# Editing a nanobody against a DUF2007 domain

The starting design was a 121-residue nanobody modelled against a DUF2007 domain-containing protein from the FCB group of bacteria. All structures and binding effects described here were computed, not measured.

Target sequence: MSYREPLVTVITATNPGLLAVIKSVLDDAEIPCITRGEGFQTLYAAGHVDVLVFESDAEQARALLKDL

Starting nanobody: QVQLVESGGGLVQAGDSLRLSCAASGLIDSISSMGWFRQAPGREREFVASIRVSSGSTYGTDSVKGRFAISRDNAKNTMYLQMNSLKPEDTAVYYCAARARISPYIAERYWGQGTQVTVSS

Co-folded model of the target and the binder:
Amino acid sequence: MSYREPLVTVITATNPGLLAVIKSVLDDAEIPCITRGEGFQTLYAAGHVDVLVFESDAEQARALLKDL
Amino acid sequence: QVQLVESGGGLVQAGDSLRLSCAASGLIDSISSMGWFRQAPGREREFVASIRVSSGSTYGTDSVKGRFAISRDNAKNTMYLQMNSLKPEDTAVYYCAARARISPYIAERYWGQGTQVTVSS
């Protein structure tokens, strides 16, 4: 049986600079990601951005991002 | 549709090795990664290792690093898990999984039916 693979949050970025680093790290590892809250952070210069990956990538993503 | 069939499980003693296989068939062109999960009695299913189809890049969870190696035979569309230095805590049903991407942000997950690995002390 198949089903839609869940997207899960692996990190929350507190500012655009950190978000850019996170995206770069995940891209180098070939891990696709989705951001939620980026528009609010850009528009209001406030808030946090959640970074989500496919569940099957989550453990690797967290390991790569743990020292950020 | 993708079908996944595991094989290679069994009963072994601590310190032994086993090699699990997972053959993929059907509409396999969209598979972007494959991997292994395991579930011990009374525990939740946990990630073991994964491999990216395009690059061959692999990742394994900390508890199996150095002991388990994941690989894939592109010609056979078959993934393997070489399990060395087996411990009683490795006892579980091992499941093959595949991710088939529909778009950059939408994917389907496929599961095999599992193969039992039992490690006695």
């Amino acid at each position: 049986m198949s089903y839609r693979e869940p997207l899960v949050t692996v990190i929350t970025a507190t500012n655009p600079g950190l978000l850019a680093v996170i995206k770069s790290v995940l891209d180098d590892a070939e891990i696709p990601c989705i951001t939620r809250g980026e528009g609010f952070q850009t528009l209001y210069a406030a808030g946090h951005v959640d970074v989500l990956v496919f569940e099957s990538d989550a453990e690797q993503a967290r390991a790569l991002l743990k020292d950020l | 549709q993708v079908q996944l069939v595991e094989s290679g499980g069994g009963l072994v003693q601590a310190g032994d090795s086993l090699r699990l296989s997972c053959a993929a068939s059907g509409l396999i062109d969209s598979i972007s990664s494959m991997g292994w999960f395991r579930q011990a009695p009374g525990r939740e299913r946990e990630f073991v290792a994964s491999i990216r189809v395009s690059s061959g890049s692999t990742y394994g969870t900390d508890s199996v690093k150095g002991r388990f190696a994941i690989s894939r035979d592109n010609a056979k569309n078959t993934m393997y898990l070489q399990m060395n230095s087996l411990k009683p805590e490795d006892t579980a049903v091992y499941y093959c999984a595949a991710r088939a991407r529909i778009s950059p942000y939408i994917a389907e997950r496929y599961w095999g039916q599992g193969t039992q690995v039992t490690v006695s002390s």

Numbering runs sequentially along each chain, without an antibody scheme. The nanobody's CDR3 loop lay along the target's N-terminal stretch, where binder Ala107 and Arg109 formed backbone hydrogen bonds with target Glu5 and Tyr3. CDR2 met target Glu30 and the helix carrying target Glu59 and Gln60. Two binder arginines, Arg52 and Arg99, converged on target Asp57.

Each candidate was made from the best design so far, called the template. All edits were to the binder.

1. R109Q changed a CDR3 arginine that lay against target Tyr3 and formed a salt bridge with target Glu5. The variant's predicted grip neither tightened nor loosened, and the template stayed. Glutamine gave up the salt bridge but kept the packing and the backbone bond, suggesting that the charge added little.

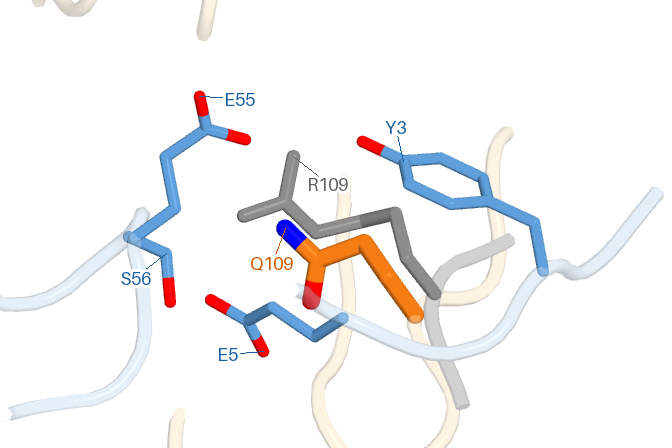
R109Q beside target Tyr3 and Glu5, with the old side chain gray, the new one orange and target residues blue. In every panel, a dashed line is a polar contact in that particular model; the text counts only contacts that most of the models share.

2. E108D shortened a CDR3 glutamate that only grazed target Ser2, Tyr3 and Glu5. This form was predicted to perform better than the template and replaced it. Aspartate made a salt bridge with target Arg4, probably because the shorter side chain held the same charge in a more useful place.

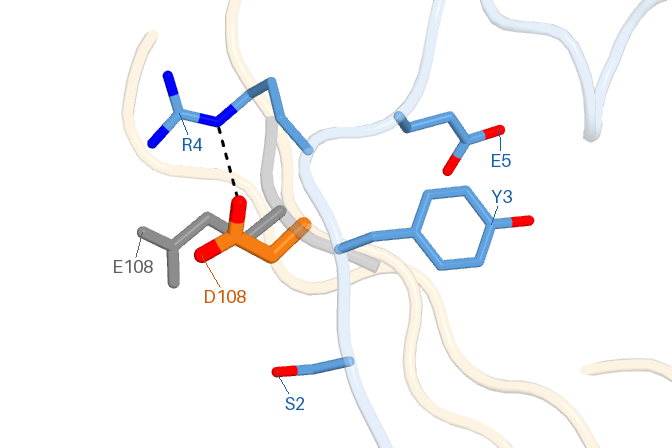
E108D among target Ser2, Tyr3, Arg4 and Glu5.

3. S57L, Y105F and R109Q came together. Binder Ser57 had no steady contact, Tyr105 rested on target Pro32 and Ile34, and Arg109 paired with target Glu5. The modelled complex was far more stable, and all three edits were carried forward. Leucine reached target Ala29 and Glu30, phenylalanine added target Cys33, and glutamine again gave up the salt bridge. Framework contacts also shifted, and binder Arg52 lost its bonds to the target backbone. Extra nonpolar packing may explain the gain, though no single edit can take the credit.

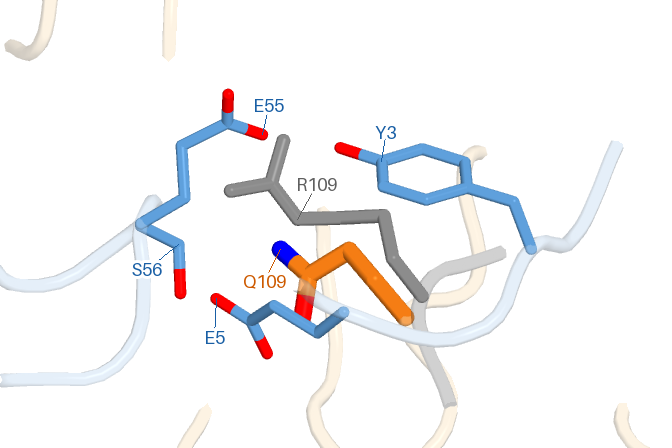
R109Q near target Tyr3, Glu5 and Ser56.

4. L57I, Y59H and D108T altered the leucine on target Ala29 and Glu30, the tyrosine on target Gln60 and Leu64, and the aspartate paired with target Arg4. Together they appeared to impair predicted binding severely and were dropped. The candidate could not be placed reliably on the target, so there were no contacts to explain the loss.

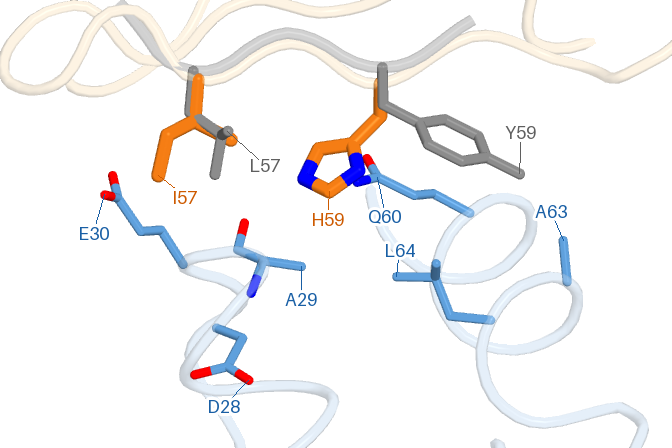
Y59H and L57I, overlaid on the template's pose, near target Ala29, Glu30, Gln60 and Leu64.

5. F105Y, D108I and Q109V changed CDR3 residues touching, respectively, target Pro32 through Ile34, target Arg4, and target Tyr3 and Glu5. The computed grip loosened greatly, and the template stood. Tyrosine touched only target Ile34, isoleucine traded the salt bridge for packing, and valine kept glutamine's contacts. The first two changes look the likelier causes, but neither was isolated.

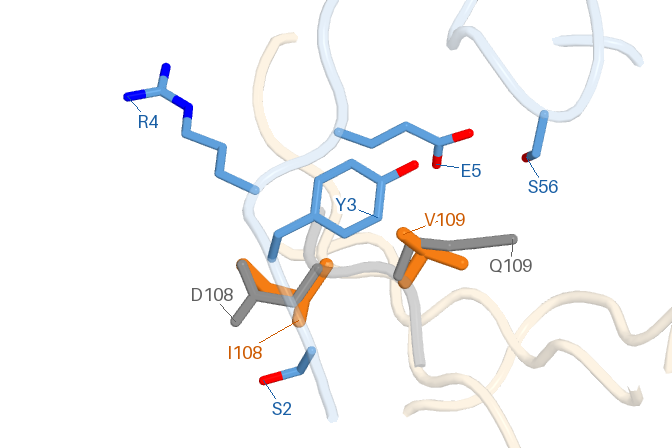
Q109V and D108I beside target Tyr3, Arg4 and Glu5.

6. A107S added a hydroxyl to the alanine that sat against target Phe54 and bonded to the backbone of target Glu5. This form was predicted to perform worse than the template and was set aside. Both contacts survived, so they do not explain the result. A polar group may simply be less welcome than a methyl beside that aromatic ring.

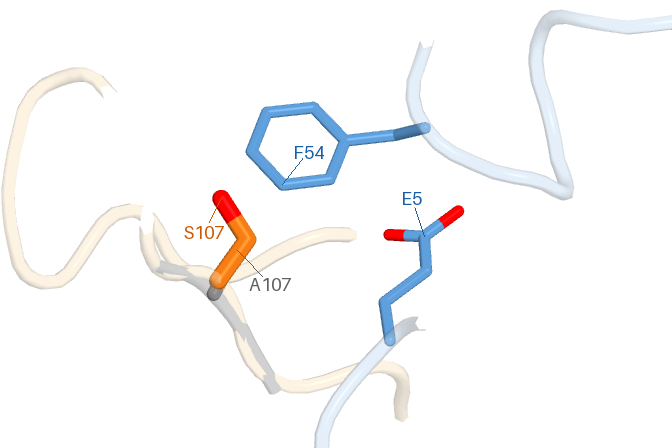
A107S next to target Glu5 and Phe54.

7. V53W enlarged a CDR2 valine that had no lasting contact with the target. The modelled complex was about equally stable, and the edit was not kept. Tryptophan found no partner either, so its bulk presumably stayed outside the interface.

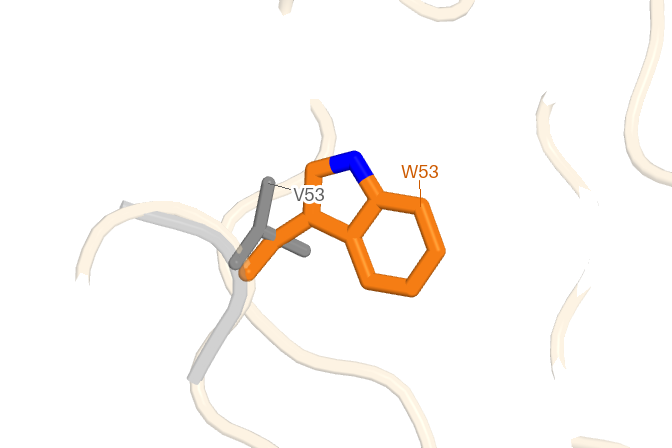
V53W, with no target residue close enough to draw.

8. R52H replaced the CDR2 arginine that lay on target Glu30, paired with target Asp57 and hydrogen-bonded to target Gln60. It appeared to impair predicted binding heavily and was discarded. Histidine still touched target Glu30 and bonded to the backbone of target Ala29, but lost both links to the helix. Being shorter and mostly uncharged, it probably could not serve this acidic patch.

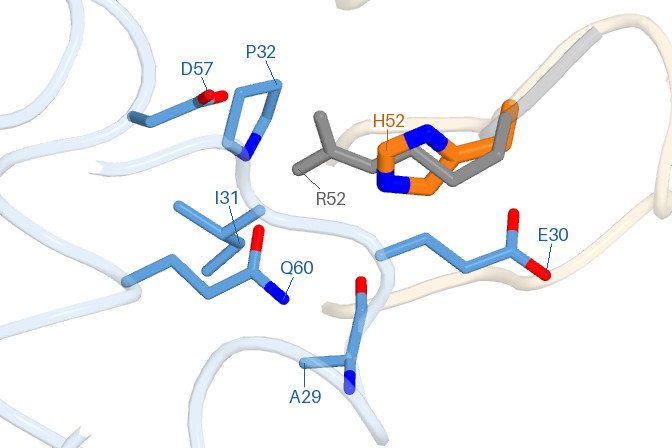
R52H among target Ala29, Glu30, Asp57 and Gln60.

9. Y59K swapped out the CDR2 tyrosine resting on target Gln60 and Leu64. The predicted grip loosened sharply, so tyrosine stayed. No trustworthy binding arrangement emerged. A flexible, charged lysine is plausibly a poor substitute for a broad ring on this partly nonpolar helix surface.

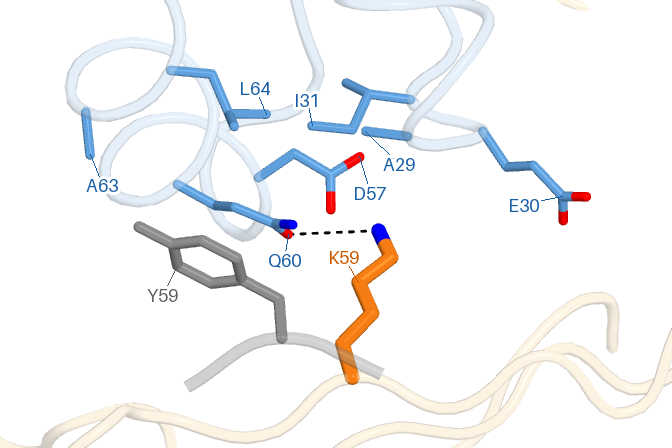
Y59K near target Gln60, Ala63 and Leu64.

10. P104W, F105V and D108M changed a proline that brushed target Phe54, the ring on target Pro32 through Ile34, and the partner of target Arg4. This form was computed to perform far worse than the template and was dropped. Its position on the target was uncertain. Added bulk, the missing ring and the lost charge could each have contributed.

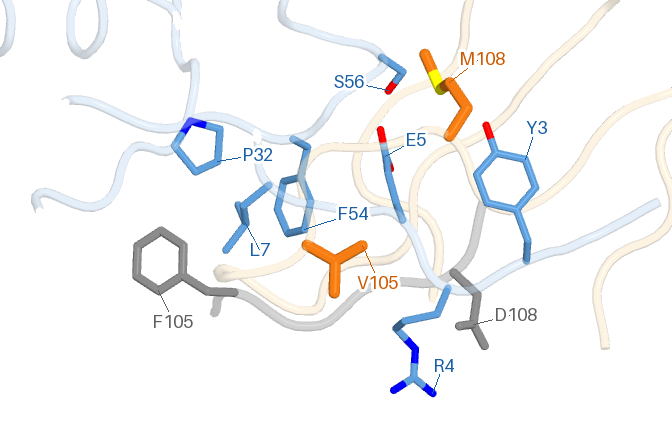
F105V and D108M, overlaid on the template's pose, near target Arg4, Pro32 and Phe54.

11. R52E, R99Y and I106Q replaced both arginines paired with target Asp57, plus the isoleucine lying against target Arg4. The modelled complex was far less stable, and none of the edits was kept. No dependable pose was found. Removing two positive charges and adding a negative one would likely sit badly with such an acidic surface.

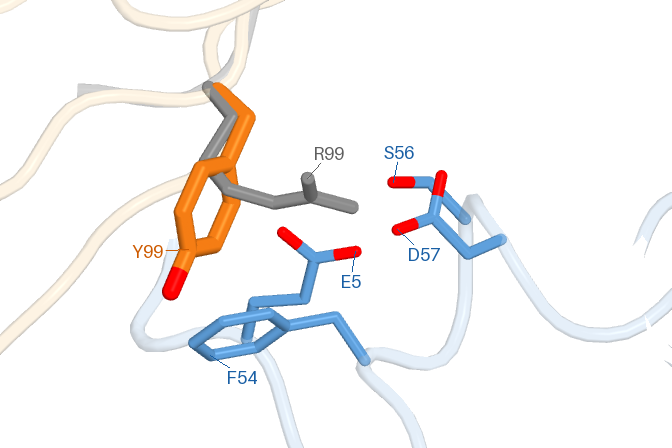
R99Y, overlaid on the template's pose, near target Glu5, Phe54 and Asp57.

12. S33V changed a CDR1 serine with no steady target contact. It appeared to improve predicted binding, and this candidate became the template. Valine made no steady contact either, although binder Arg52 regained a hydrogen bond to the backbone of target Glu30. The effect may have been indirect, with valine helping to position its neighbours.

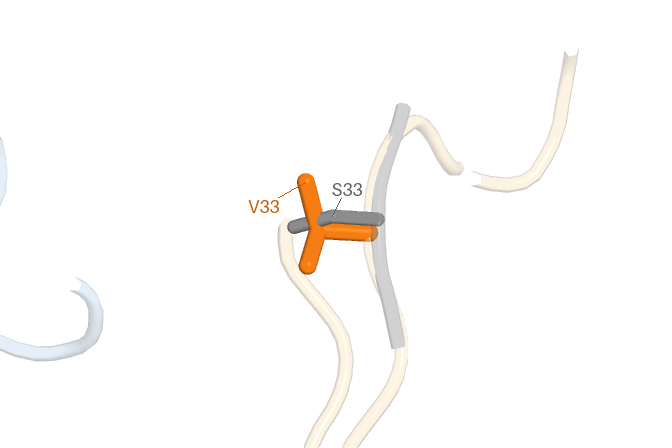
S33V, with no target residue within drawing range.

13. S50Y put a large ring in place of the CDR2 serine that hydrogen-bonded to target Gln60. The computed grip became much looser, and serine was retained. Tyrosine lost that bond and leaned on target Ser56, while binder Phe37 lost contact with that residue. Binder Phe47 also lost its backbone bond to target Glu59 and its packing on target Gln60. The ring probably crowded a closely fitted region.

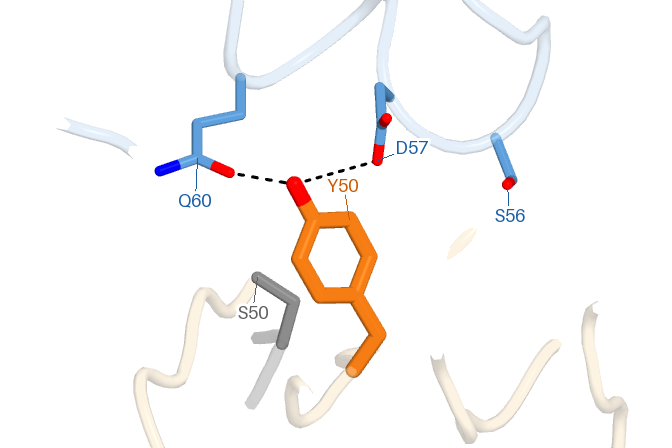
S50Y beside target Ser56, Asp57 and Gln60.

14. S50G, R99L and I106L altered the serine bonded to target Gln60, the arginine bridging target Glu5 and Asp57, and the isoleucine on target Arg4. This form was predicted to fare far worse than the template and was abandoned. It had no reliable placement. Losing the polar side chains is a plausible cause, but the three effects cannot be separated.

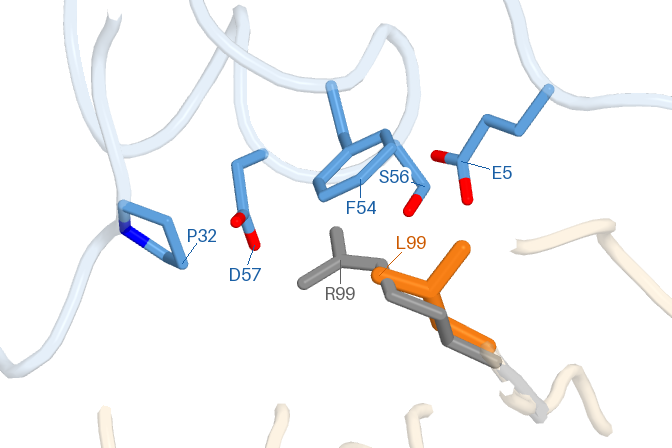
R99L, overlaid on the template's pose, near target Glu5, Phe54 and Asp57.

15. D108R reversed the charge of the aspartate paired with target Arg4. The modelled complex was much less stable, so aspartate remained. The new arginine bonded to target Ser2 and touched target Tyr3, but the salt bridge vanished, along with some packing elsewhere. Repulsion from target Arg4 is a likely reason.

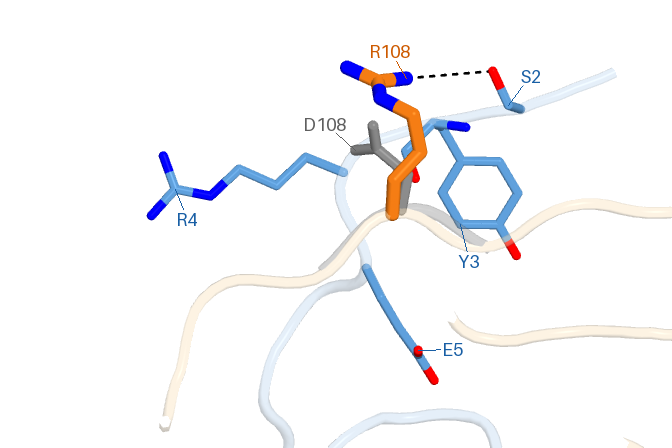
D108R among target Ser2, Tyr3 and Arg4.

16. Y110H changed the CDR3 tyrosine lying against target Ser2. It appeared to leave predicted binding about the same and was not adopted. Histidine made the same contact, suggesting that either ring could do this job.

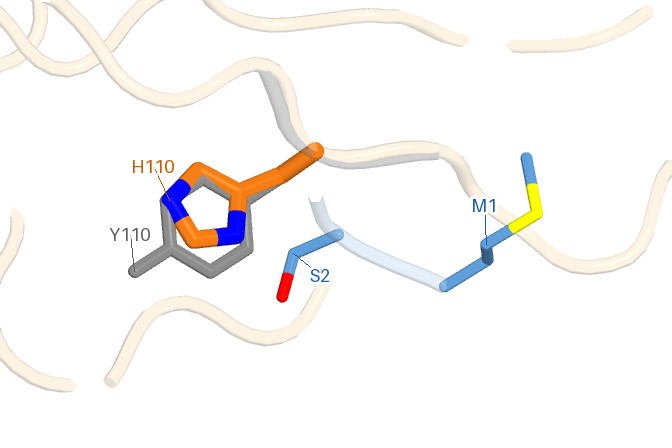
Y110H next to target Met1 and Ser2.

17. R99Y, now on its own, replaced the arginine that bridged target Glu5 and Asp57, bonded to target Ser56 and rested on target Phe54. The predicted grip loosened drastically, and the edit was rejected. No credible pose remained. Tyrosine can pack against a ring, but presumably could not replace a positive charge between two acids.

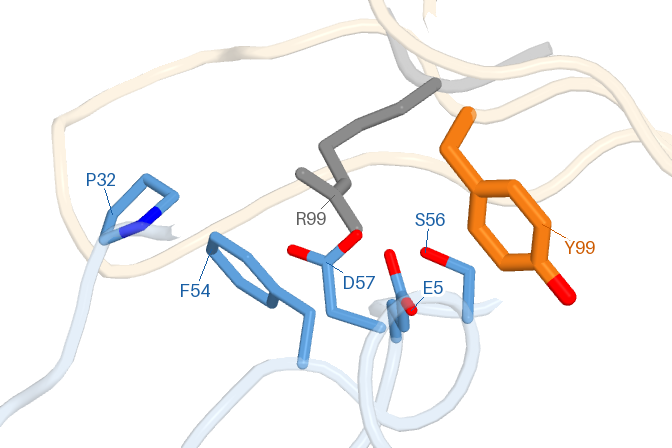
R99Y, overlaid on the template's pose, among target Glu5, Phe54, Ser56 and Asp57.

The best design overall was candidate 12, carrying S33V, S57L, Y105F, E108D and R109Q. It had a confidently modelled interface and was predicted to bind far better than the starting nanobody.

Final nanobody: QVQLVESGGGLVQAGDSLRLSCAASGLIDSISVMGWFRQAPGREREFVASIRVSSGLTYGTDSVKGRFAISRDNAKNTMYLQMNSLKPEDTAVYYCAARARISPFIADQYWGQGTQVTVSS

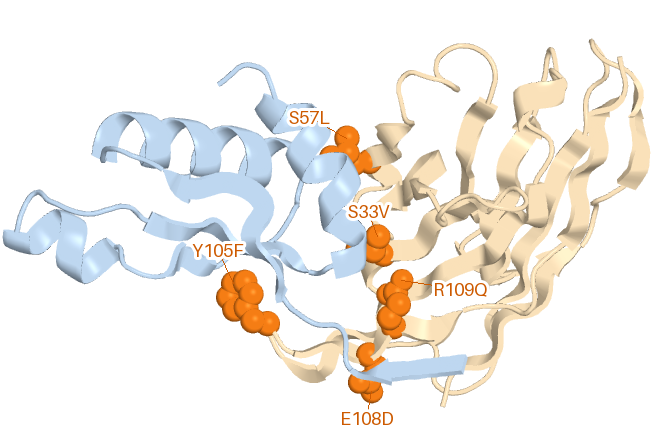
The whole final complex, with the target pale blue, the binder pale orange and side chains that differ from the start as orange spheres.

For this target, the predictions favor well-placed charges. Binder Arg52 and Arg99 serve the acidic patch around target Asp57, while a short acid at binder position 108 meets target Arg4. Around these they favor nonpolar packing: binder Tyr59 on target Leu64, and Ala107 against target Phe54. Binder Leu57 on target Ala29 and Glu30, and Phe105 on target Pro32 through Ile34, fit the same pattern, though they were only tested in combinations.

The predictions also favor a small hydrogen-bonding serine at binder position 50 and a valine at position 33, away from direct contact. Binder positions 53, 109 and 110 each tolerated the single edit tried. The changes to avoid are removing either central arginine, putting a positive charge at 59 or 108, crowding position 50 and adding a hydroxyl at 107.